# Substitutions in an antibody Fv against a cubilin CUB domain

Our target is a CUB domain of human cubilin: CGGVFNFSSGIITSPAYSYADYPNDMHCLYTITVSDDKVIELKFSDFDVVPSTSCSHDYLAIYDGANTSDPLLGKFCGSKRPPNVKSSNNSMLLVFKTDSFQTAKGWKMSFRQT

We start from this Fv, numbered sequentially along each chain: VH: EVQLVQSGAEVKKPGSSVKVSCKASGGTSSFLGVSWVRQAPGQGLEWMGGIFNNGVTTNYAQKFQGRVTITADESTSTAYMELSSLRSEDTAVYYCAREDRPTSKPTASWGQGTLVTVSS VL: NFMLTQPHSVSESPGKTVTISCTRSSGDEDLNYVYWYQQRPGSAPTTVIYRNDKRPSGVPDRFSGSIDSSSNSASLTISGLKTEDEADYYCQSADLSRKVLVFGGGTKLTVL

Predicted structure:
Amino acid sequence: CGGVFNFSSGIITSPAYSYADYPNDMHCLYTITVSDDKVIELKFSDFDVVPSTSCSHDYLAIYDGANTSDPLLGKFCGSKRPPNVKSSNNSMLLVFKTDSFQTAKGWKMSFRQT
Amino acid sequence: EVQLVQSGAEVKKPGSSVKVSCKASGGTSSFLGVSWVRQAPGQGLEWMGGIFNNGVTTNYAQKFQGRVTITADESTSTAYMELSSLRSEDTAVYYCAREDRPTSKPTASWGQGTLVTVSS
Amino acid sequence: NFMLTQPHSVSESPGKTVTISCTRSSGDEDLNYVYWYQQRPGSAPTTVIYRNDKRPSGVPDRFSGSIDSSSNSASLTISGLKTEDEADYYCQSADLSRKVLVFGGGTKLTVL
Repeated sequence: CGGVFNFSSGIITSPAYSYADYPNDMHCLYTITVSDDKVIELKFSDFDVVPSTSCSHDYLAIYDGANTSDPLLGKFCGSKRPPNVKSSNNSMLLVFKTDSFQTAKGWKMSFRQT
Repeated sequence: EVQLVQSGAEVKKPGSSVKVSCKASGGTSSFLGVSWVRQAPGQGLEWMGGIFNNGVTTNYAQKFQGRVTITADESTSTAYMELSSLRSEDTAVYYCAREDRPTSKPTASWGQGTLVTVSS
Repeated sequence: NFMLTQPHSVSESPGKTVTISCTRSSGDEDLNYVYWYQQRPGSAPTTVIYRNDKRPSGVPDRFSGSIDSSSNSASLTISGLKTEDEADYYCQSADLSRKVLVFGGGTKLTVL
């Protein structure tokens, strides 16, 4: 799972999205890189990740840069779509983590440079 | 749609074991979970344990840990619950409940229940 | 420990609306997905709501579920009450840390 996305726009989904729940015990890393002078905007069309306090079990975390040491833009779980997320530079890291208990539909999002 | 048929009623002596079966038909071969839930006379529903993620994970309520074993046989679409060291307070109706994974609309079904009576 | 609290009983007249609550005991954890089950006397339970607010096929749309995060509770709402709705109702959720499912104590609905 995961991937490297070096495009001006695209669509990313959680594993097994649309035909099954996402698997347990996933640790998926997605890197997005756009043109040097552009930033990245994410928009969610679907989002359903098992809710928990502080998203401590299953979550999608989004970092402003290519590393988990870069600023956290948001950490999301639950059934409400996250708001649009925008980077400050031309790269972004998404981390999708799931634990060993309970699953949900997953997520679908588009990205574009702006 | 999934239909669940459980094995028939049983009368057991204290200290023995019981194994209840739950056969699924008419659904997908994969499941999100199969739970075993019991109901003592006049009481509410009590979760005993379950087998999840198409058989990958099994979890038990603390009260039953060490006495209950839950398994599934994919070839027969049958789940089993075995409860050992039976006592009179284990007299109850035992239900299986199964959640399947269709793409957009998971189904959830209950078996008809199995009465287990523990008496001398 | 994680507990789900329901009122012991509720009653309402035919045609009216009733709401049955399900509250997670105080603690640090938020309520996750909630399921609702109906059990008529002498019968096996049936699922009326799954994953907070979704209805299985064959369940009338007068059954609805909701979550209130501020009170850490779920609600089952039954509108247009019919005498056939007289039953026990159970909520169920998960303790994600202990990896177990937890049932509420049940609510007897009387339709007078």

Every structure and every change in binding here is computed, not measured.

## Heavy S30R, heavy P106R and light V34G

We begin with heavy S30R in CDR-H1, heavy P106R in CDR-H3 and light V34G in CDR-L1. None of the old residues keeps up a contact with the target. What these substitutions do to predicted binding is leave it about as it is. The new residues find no lasting partner either, which probably explains why. The starting design remains our incumbent, the best design so far.

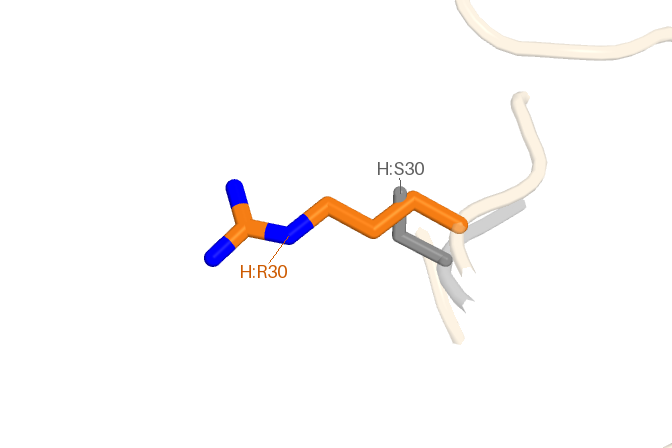
Heavy S30R, with no target residue near enough to draw; close-ups show old side chains in gray, new ones in orange and target residues in blue. Here and below, any dashes link polar atoms that lie close in one sampled model; the discussion ignores those that don't recur across predictions.

## Light L96T and K99Y

Now take light L96T and K99Y in CDR-L3. The leucine nestles among target V50, H57, F101 and Q102, while the lysine hydrogen-bonds to target S100 and lies against F101. In this variant, binding is expected to decrease sharply relative to the incumbent. No reliable bound arrangement emerges, so we cannot read new contacts or divide the blame.

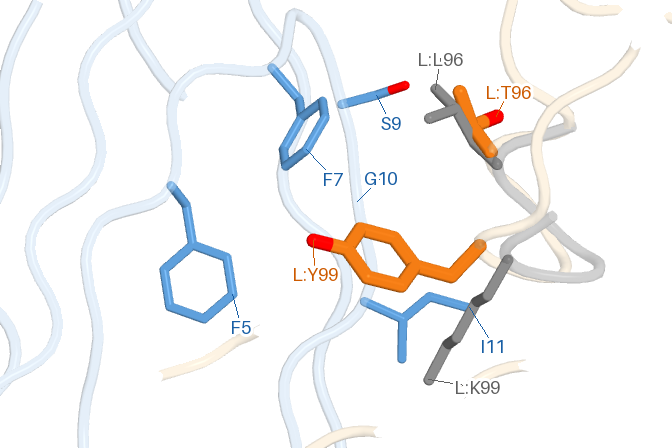
Light L96T and K99Y near target F5, F7, S9, G10 and I11, with the old binder overlaid on the new pose.

## Heavy N53T and T57K

In CDR-H2 we pair heavy N53T with T57K. The asparagine hydrogen-bonds to target N24, and the old threonine just grazes target S100. The predicted outcome is a slight gain in binding, and this variant becomes the incumbent. Heavy T53 gives up the hydrogen bond, but heavy K57 forms a salt bridge with target D25 and rests on S100. That charge pairing may help, though the two substitutions are not separated here.

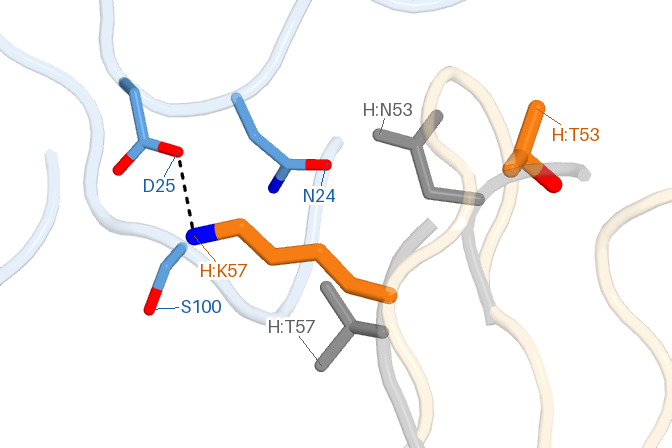
Heavy N53T and T57K with target N24, D25 and S100.

## Heavy N54H

Next door, heavy N54H replaces an asparagine with no stable target contact. The model expects binding to hold, so we keep the incumbent. The histidine also fails to settle against the target, and apparently has little to contribute in this pose.

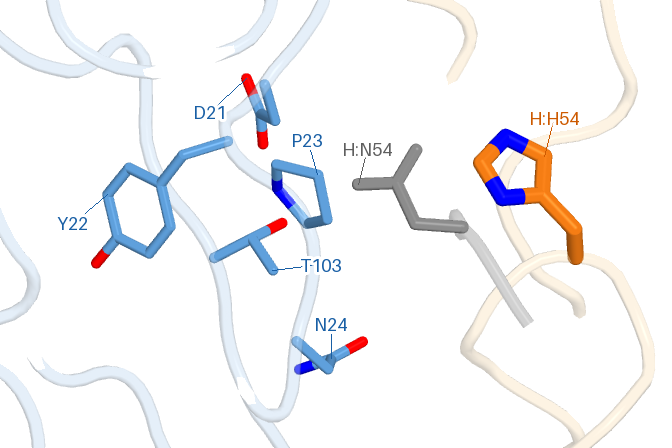
Heavy N54H near target D21, Y22, P23, N24 and T103.

## Light S97N

Light S97N lengthens a CDR-L3 serine that only brushes target H57. With it, the modelled complex seems about as tightly bound, and the incumbent stays. The amide reaches H57 with a hydrogen bond, and CDR-H3 gains contacts, but light K99 loses its bond to target S100. These changes may offset one another.

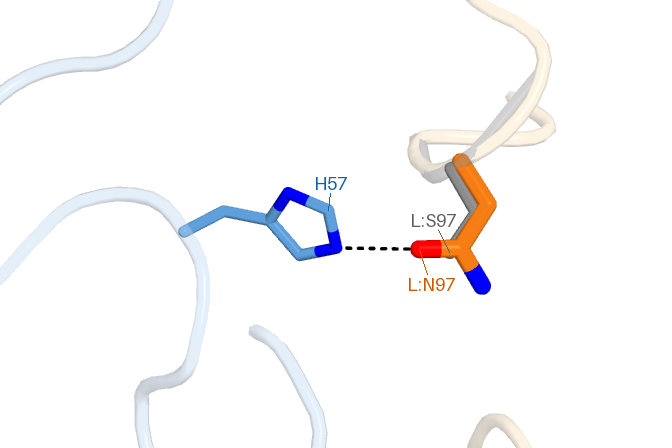
Light S97N beside target H57.

## Light D28T, E29N and S97H

Here we combine light D28T and E29N in CDR-L1 with light S97H. The old contacts are faint: the aspartate with target T53, the serine with target H57, the glutamate with both. Put this variant on the binder, and predicted affinity decreases relative to the incumbent.

Light T28 now hydrogen-bonds to target T53, but light D30 loses its backbone bond there, and heavy K57 loses its salt bridge. Light N29 and H97 remain marginal. Removing two negative charges may unsettle CDR-L1, but we cannot single out a cause.

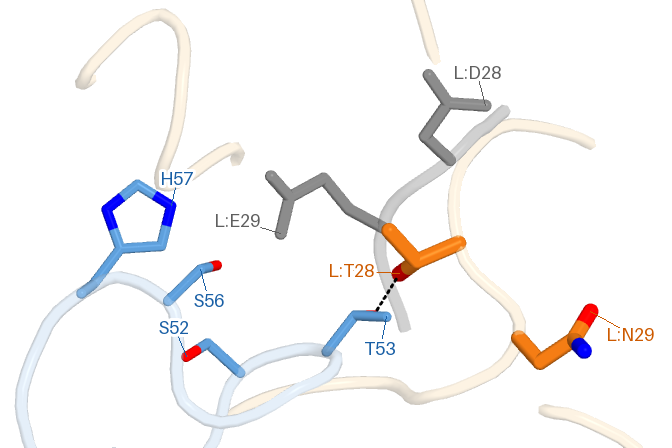
Light D28T and E29N with target S52, T53, S56 and H57.

## Heavy S30R

We return to heavy S30R, now alone, replacing a serine with no regular partner on the target. What it does to computed binding is leave it essentially unchanged, so the serine stays. Even arginine only skims target A20, suggesting that this position is too peripheral to matter much.

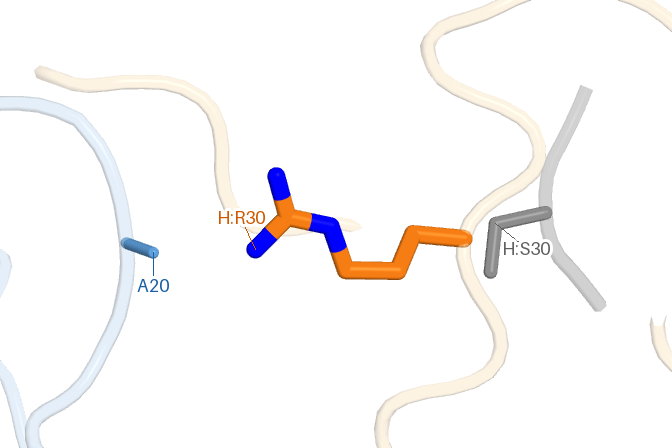
Heavy S30R near target A20.

## Heavy P102W

Heavy P102W replaces a CDR-H3 proline that sits against target A20 and D21. With this variant, binding is expected to increase slightly, giving us a new incumbent. The tryptophan spreads across target S18, Y19, A20 and K105 and hydrogen-bonds to D21. Its broad ring may suit this loop surface, but removing proline also frees the backbone, and either could help.

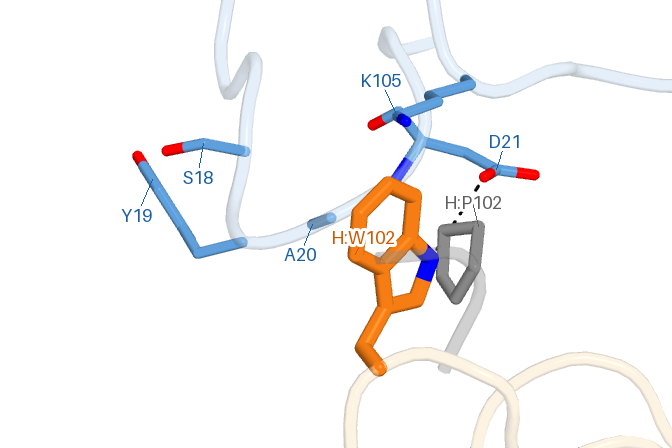
Heavy P102W with target S18, Y19, A20, D21 and K105, with the old binder overlaid on the new pose.

## Light K99L

Light K99L changes just the lysine that bonds to target S100 and leans on F101. The predicted outcome is a large loss of binding. Leucine still meets F101 but cannot make the side-chain hydrogen bond. Remember, though, that light S97N loses that bond without an overall penalty, so lysine's charge or reach probably matters too.

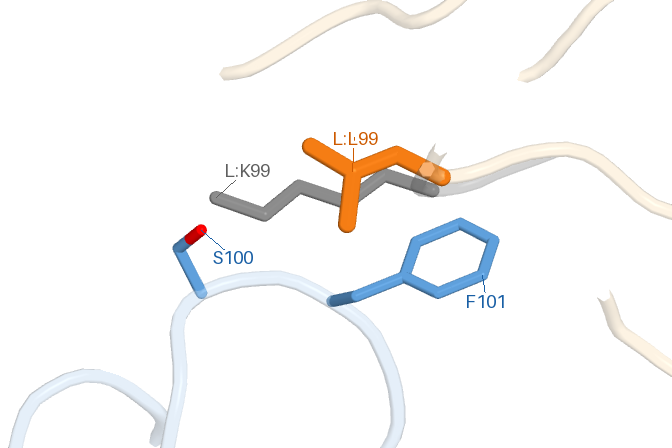
Light K99L with target S100 and F101.

## Heavy T53S

Heavy T53S trims a methyl group from a threonine that, in the current incumbent, touches and hydrogen-bonds to target N24. The model expects binding to rise, and we carry the serine forward. It bonds to target N24 through its backbone, contacts S100 and hydrogen-bonds to D25, while heavy K57 gives up its salt bridge. An unbranched residue plausibly fits this polar patch more easily.

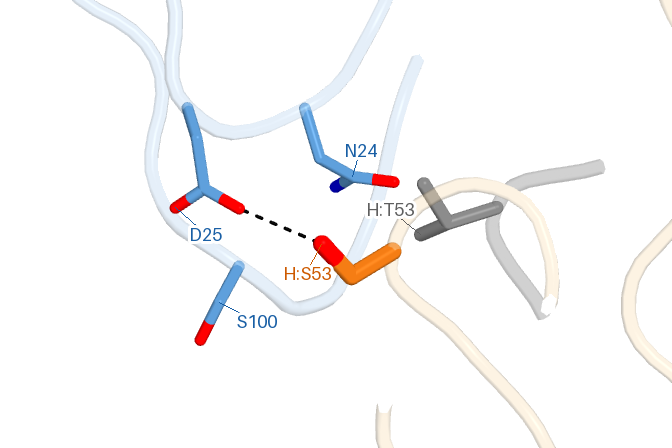
Heavy T53S with target N24, D25 and S100.

## Light S97D

Light S97D puts an acid in place of the serine at the fringe of target H57. The predicted complex seems about as tightly bound, and the incumbent stands. Like asparagine, aspartate gains a hydrogen bond to H57 while light K99 loses its bond to target S100. This looks like the same even trade.

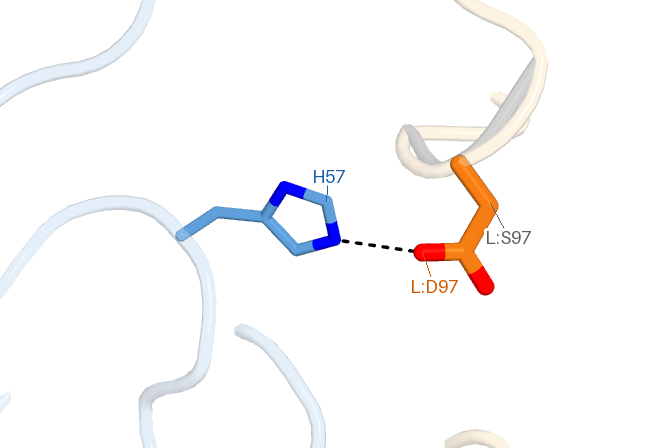
Light S97D beside target H57.

## Light D95W, L96R and V100L

Staying in CDR-L3, consider light D95W, L96R and V100L. The aspartate and valine hardly reach target F101, whereas light L96 is surrounded by target V50, S52, H57, F101 and Q102. With this variant on the binder, computed affinity falls below the incumbent's.

Light R96 forms salt bridges with target D58 and D99 and keeps H57 and F101, but loses the leucine's other contacts. Light W95 and L100 add little contact. The new charge pairs may not repay the loss of leucine's fit, although the substitutions cannot be judged separately.

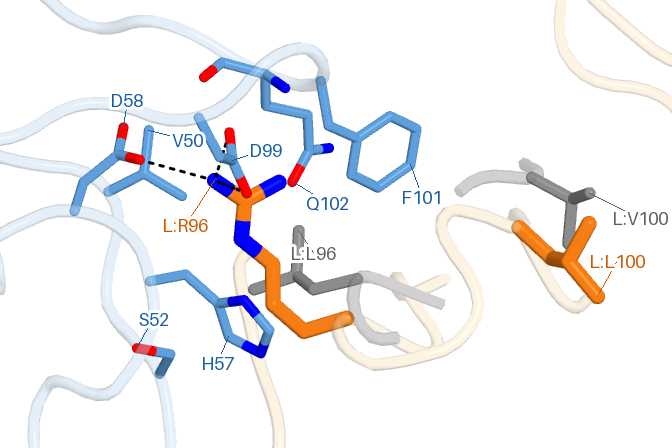
Light L96R and V100L with target V50, S52, H57, D58, D99, F101 and Q102.

## Heavy F52K

Heavy F52K replaces a CDR-H2 ring that rests against target F101. What it does to predicted binding is weaken it. Lysine still touches F101 and even bonds to its backbone, but heavy S53 loses its bonds to target N24 and D25, and light R51 its salt bridge to target D21. A long, charged side chain here may disturb the surrounding polar contacts.

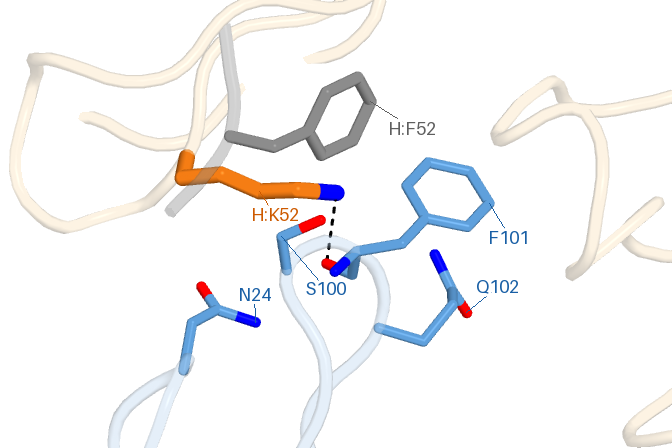
Heavy F52K with target N24, S100, F101 and Q102.

## Heavy W102Q

Heavy W102Q removes the tryptophan, which in this incumbent makes only glancing contact with target Y19 and A20. Binding is expected to stay roughly level with the incumbent, which we retain. Glutamine merely grazes Y19, while neighboring heavy T103 picks up target S18 and A20. The large ring seems dispensable in this setting.

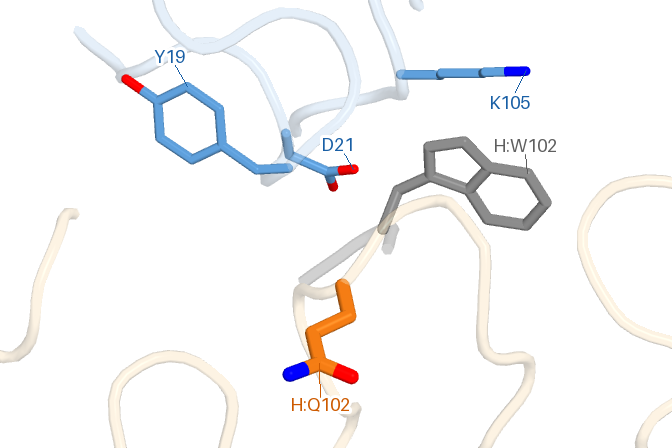
Heavy W102Q with target Y19, D21 and K105.

## Heavy W102P

Heavy W102P swaps that same lightly engaged tryptophan for the original proline. The computed outcome is a loss of binding. Proline brushes target Y19 just as glutamine does, so direct contact does not explain the difference. Taken together, the variants here suggest that proline's backbone constraint is the liability.

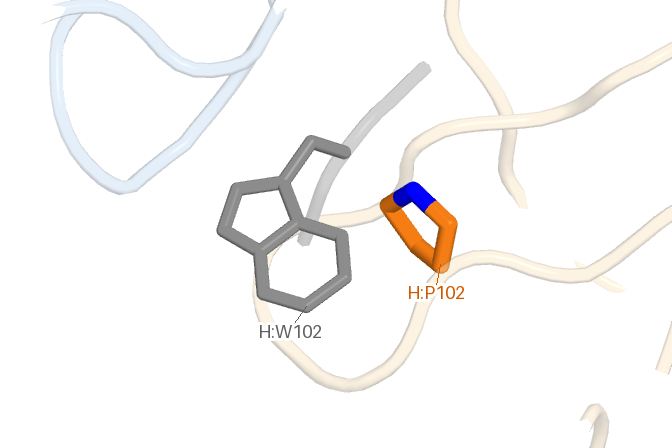
Heavy W102P, with the old binder overlaid on the new pose and no target residue near enough to draw.

## Heavy S53N

Heavy S53N restores another starting residue, replacing the serine that bonds to target N24 and D25 and touches S100. The model expects binding to hold, and we keep the serine. Asparagine simply rests against N24, while heavy K57 regains its salt bridge to target D25. The loop appears to have alternative ways of engaging that acid.

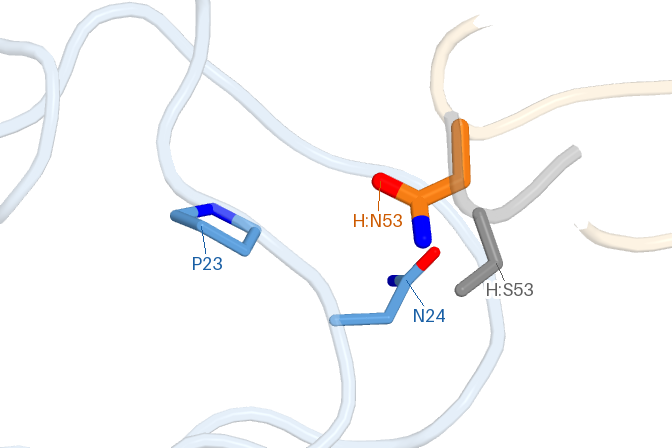
Heavy S53N with target P23 and N24, with the old binder overlaid on the new pose.

## Heavy F52N, heavy N54H and light N32V

Now combine heavy F52N, heavy N54H and light N32V. Heavy F52 lies on target F101, heavy N54 scarcely meets target P23 and N24, and light N32, in CDR-L1, contacts target P51. The modelled complex seems slightly more tightly bound, and this variant takes over as incumbent.

The pose shifts. Heavy N52 hydrogen-bonds to target N24, heavy H54 bonds to the backbone of target D21 and covers P23, and light V32 offers target P51 a nonpolar partner. Heavy S53 loses its hydrogen bonds as heavy K57 bridges to target D25. Since heavy N54H alone is neutral in an earlier incumbent, any benefit from it probably depends on its new surroundings.

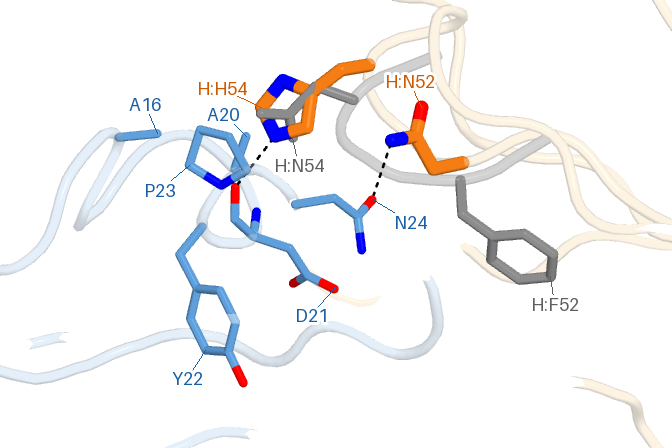
Heavy N54H and F52N with target A16 and A20 through N24, with the old binder overlaid on the new pose.

## Light L101Q

Light L101Q exchanges a CDR-L3 leucine that abuts target F101. For this variant, predicted affinity roughly matches the incumbent's, so the leucine stays. Glutamine preserves that contact and hydrogen-bonds to target Q102, but light A94 lets go of target Q102 and light L96 of target F101. Gains and losses plausibly cancel.

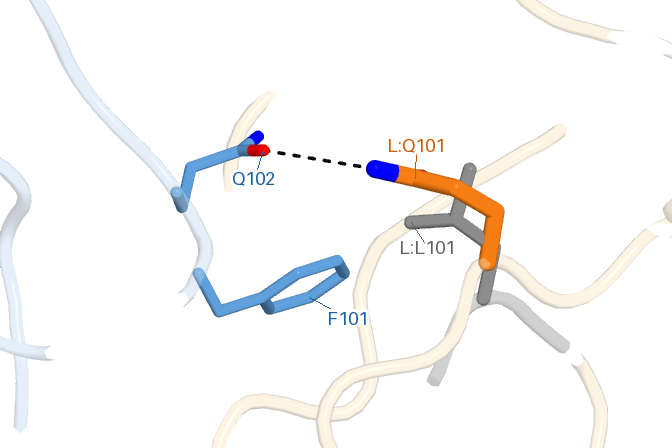
Light L101Q with target F101 and Q102.

## The resulting design and what the predictions favor

The best design carries heavy F52N, N53S, N54H, T57K and P102W, plus light N32V: VH: EVQLVQSGAEVKKPGSSVKVSCKASGGTSSFLGVSWVRQAPGQGLEWMGGINSHGVKTNYAQKFQGRVTITADESTSTAYMELSSLRSEDTAVYYCAREDRWTSKPTASWGQGTLVTVSS VL: NFMLTQPHSVSESPGKTVTISCTRSSGDEDLVYVYWYQQRPGSAPTTVIYRNDKRPSGVPDRFSGSIDSSSNSASLTISGLKTEDEADYYCQSADLSRKVLVFGGGTKLTVL

It is predicted to bind far better than the starting design, with moderate confidence in the modelled interface.

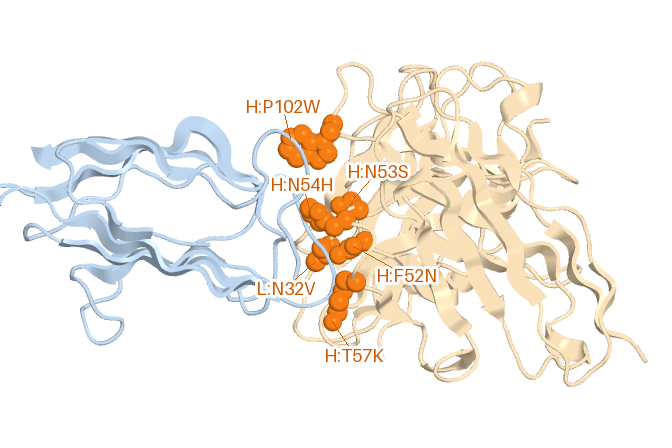
The final complex, with the target pale blue, the binder pale orange and side chains that differ from the start as orange spheres.

So what does this target want? On the light chain, the predictions favor keeping CDR-L3 gathered around target F101, with leucine at 96 and lysine at 99, while 101 accepts leucine or glutamine. Light Y33 bonds to target D48 and light R51 to the backbone of target T103, though neither is tested by substitution.

On the heavy chain, they favor a polar CDR-H2 facing target D21 through D25: serine or asparagine at 53, lysine at 57, and asparagine at 52 with histidine at 54, a pair supported only alongside light V32. Heavy 102 does better with tryptophan or glutamine than with proline.

They disfavor leucine at light 99, lysine at heavy 52, and the combinations that replace light L96 or remove the acids at light 28 and 29. And they give little reward for an extra hydrogen bond, as at light 97 or 101, when a neighbor loses its own contact in exchange.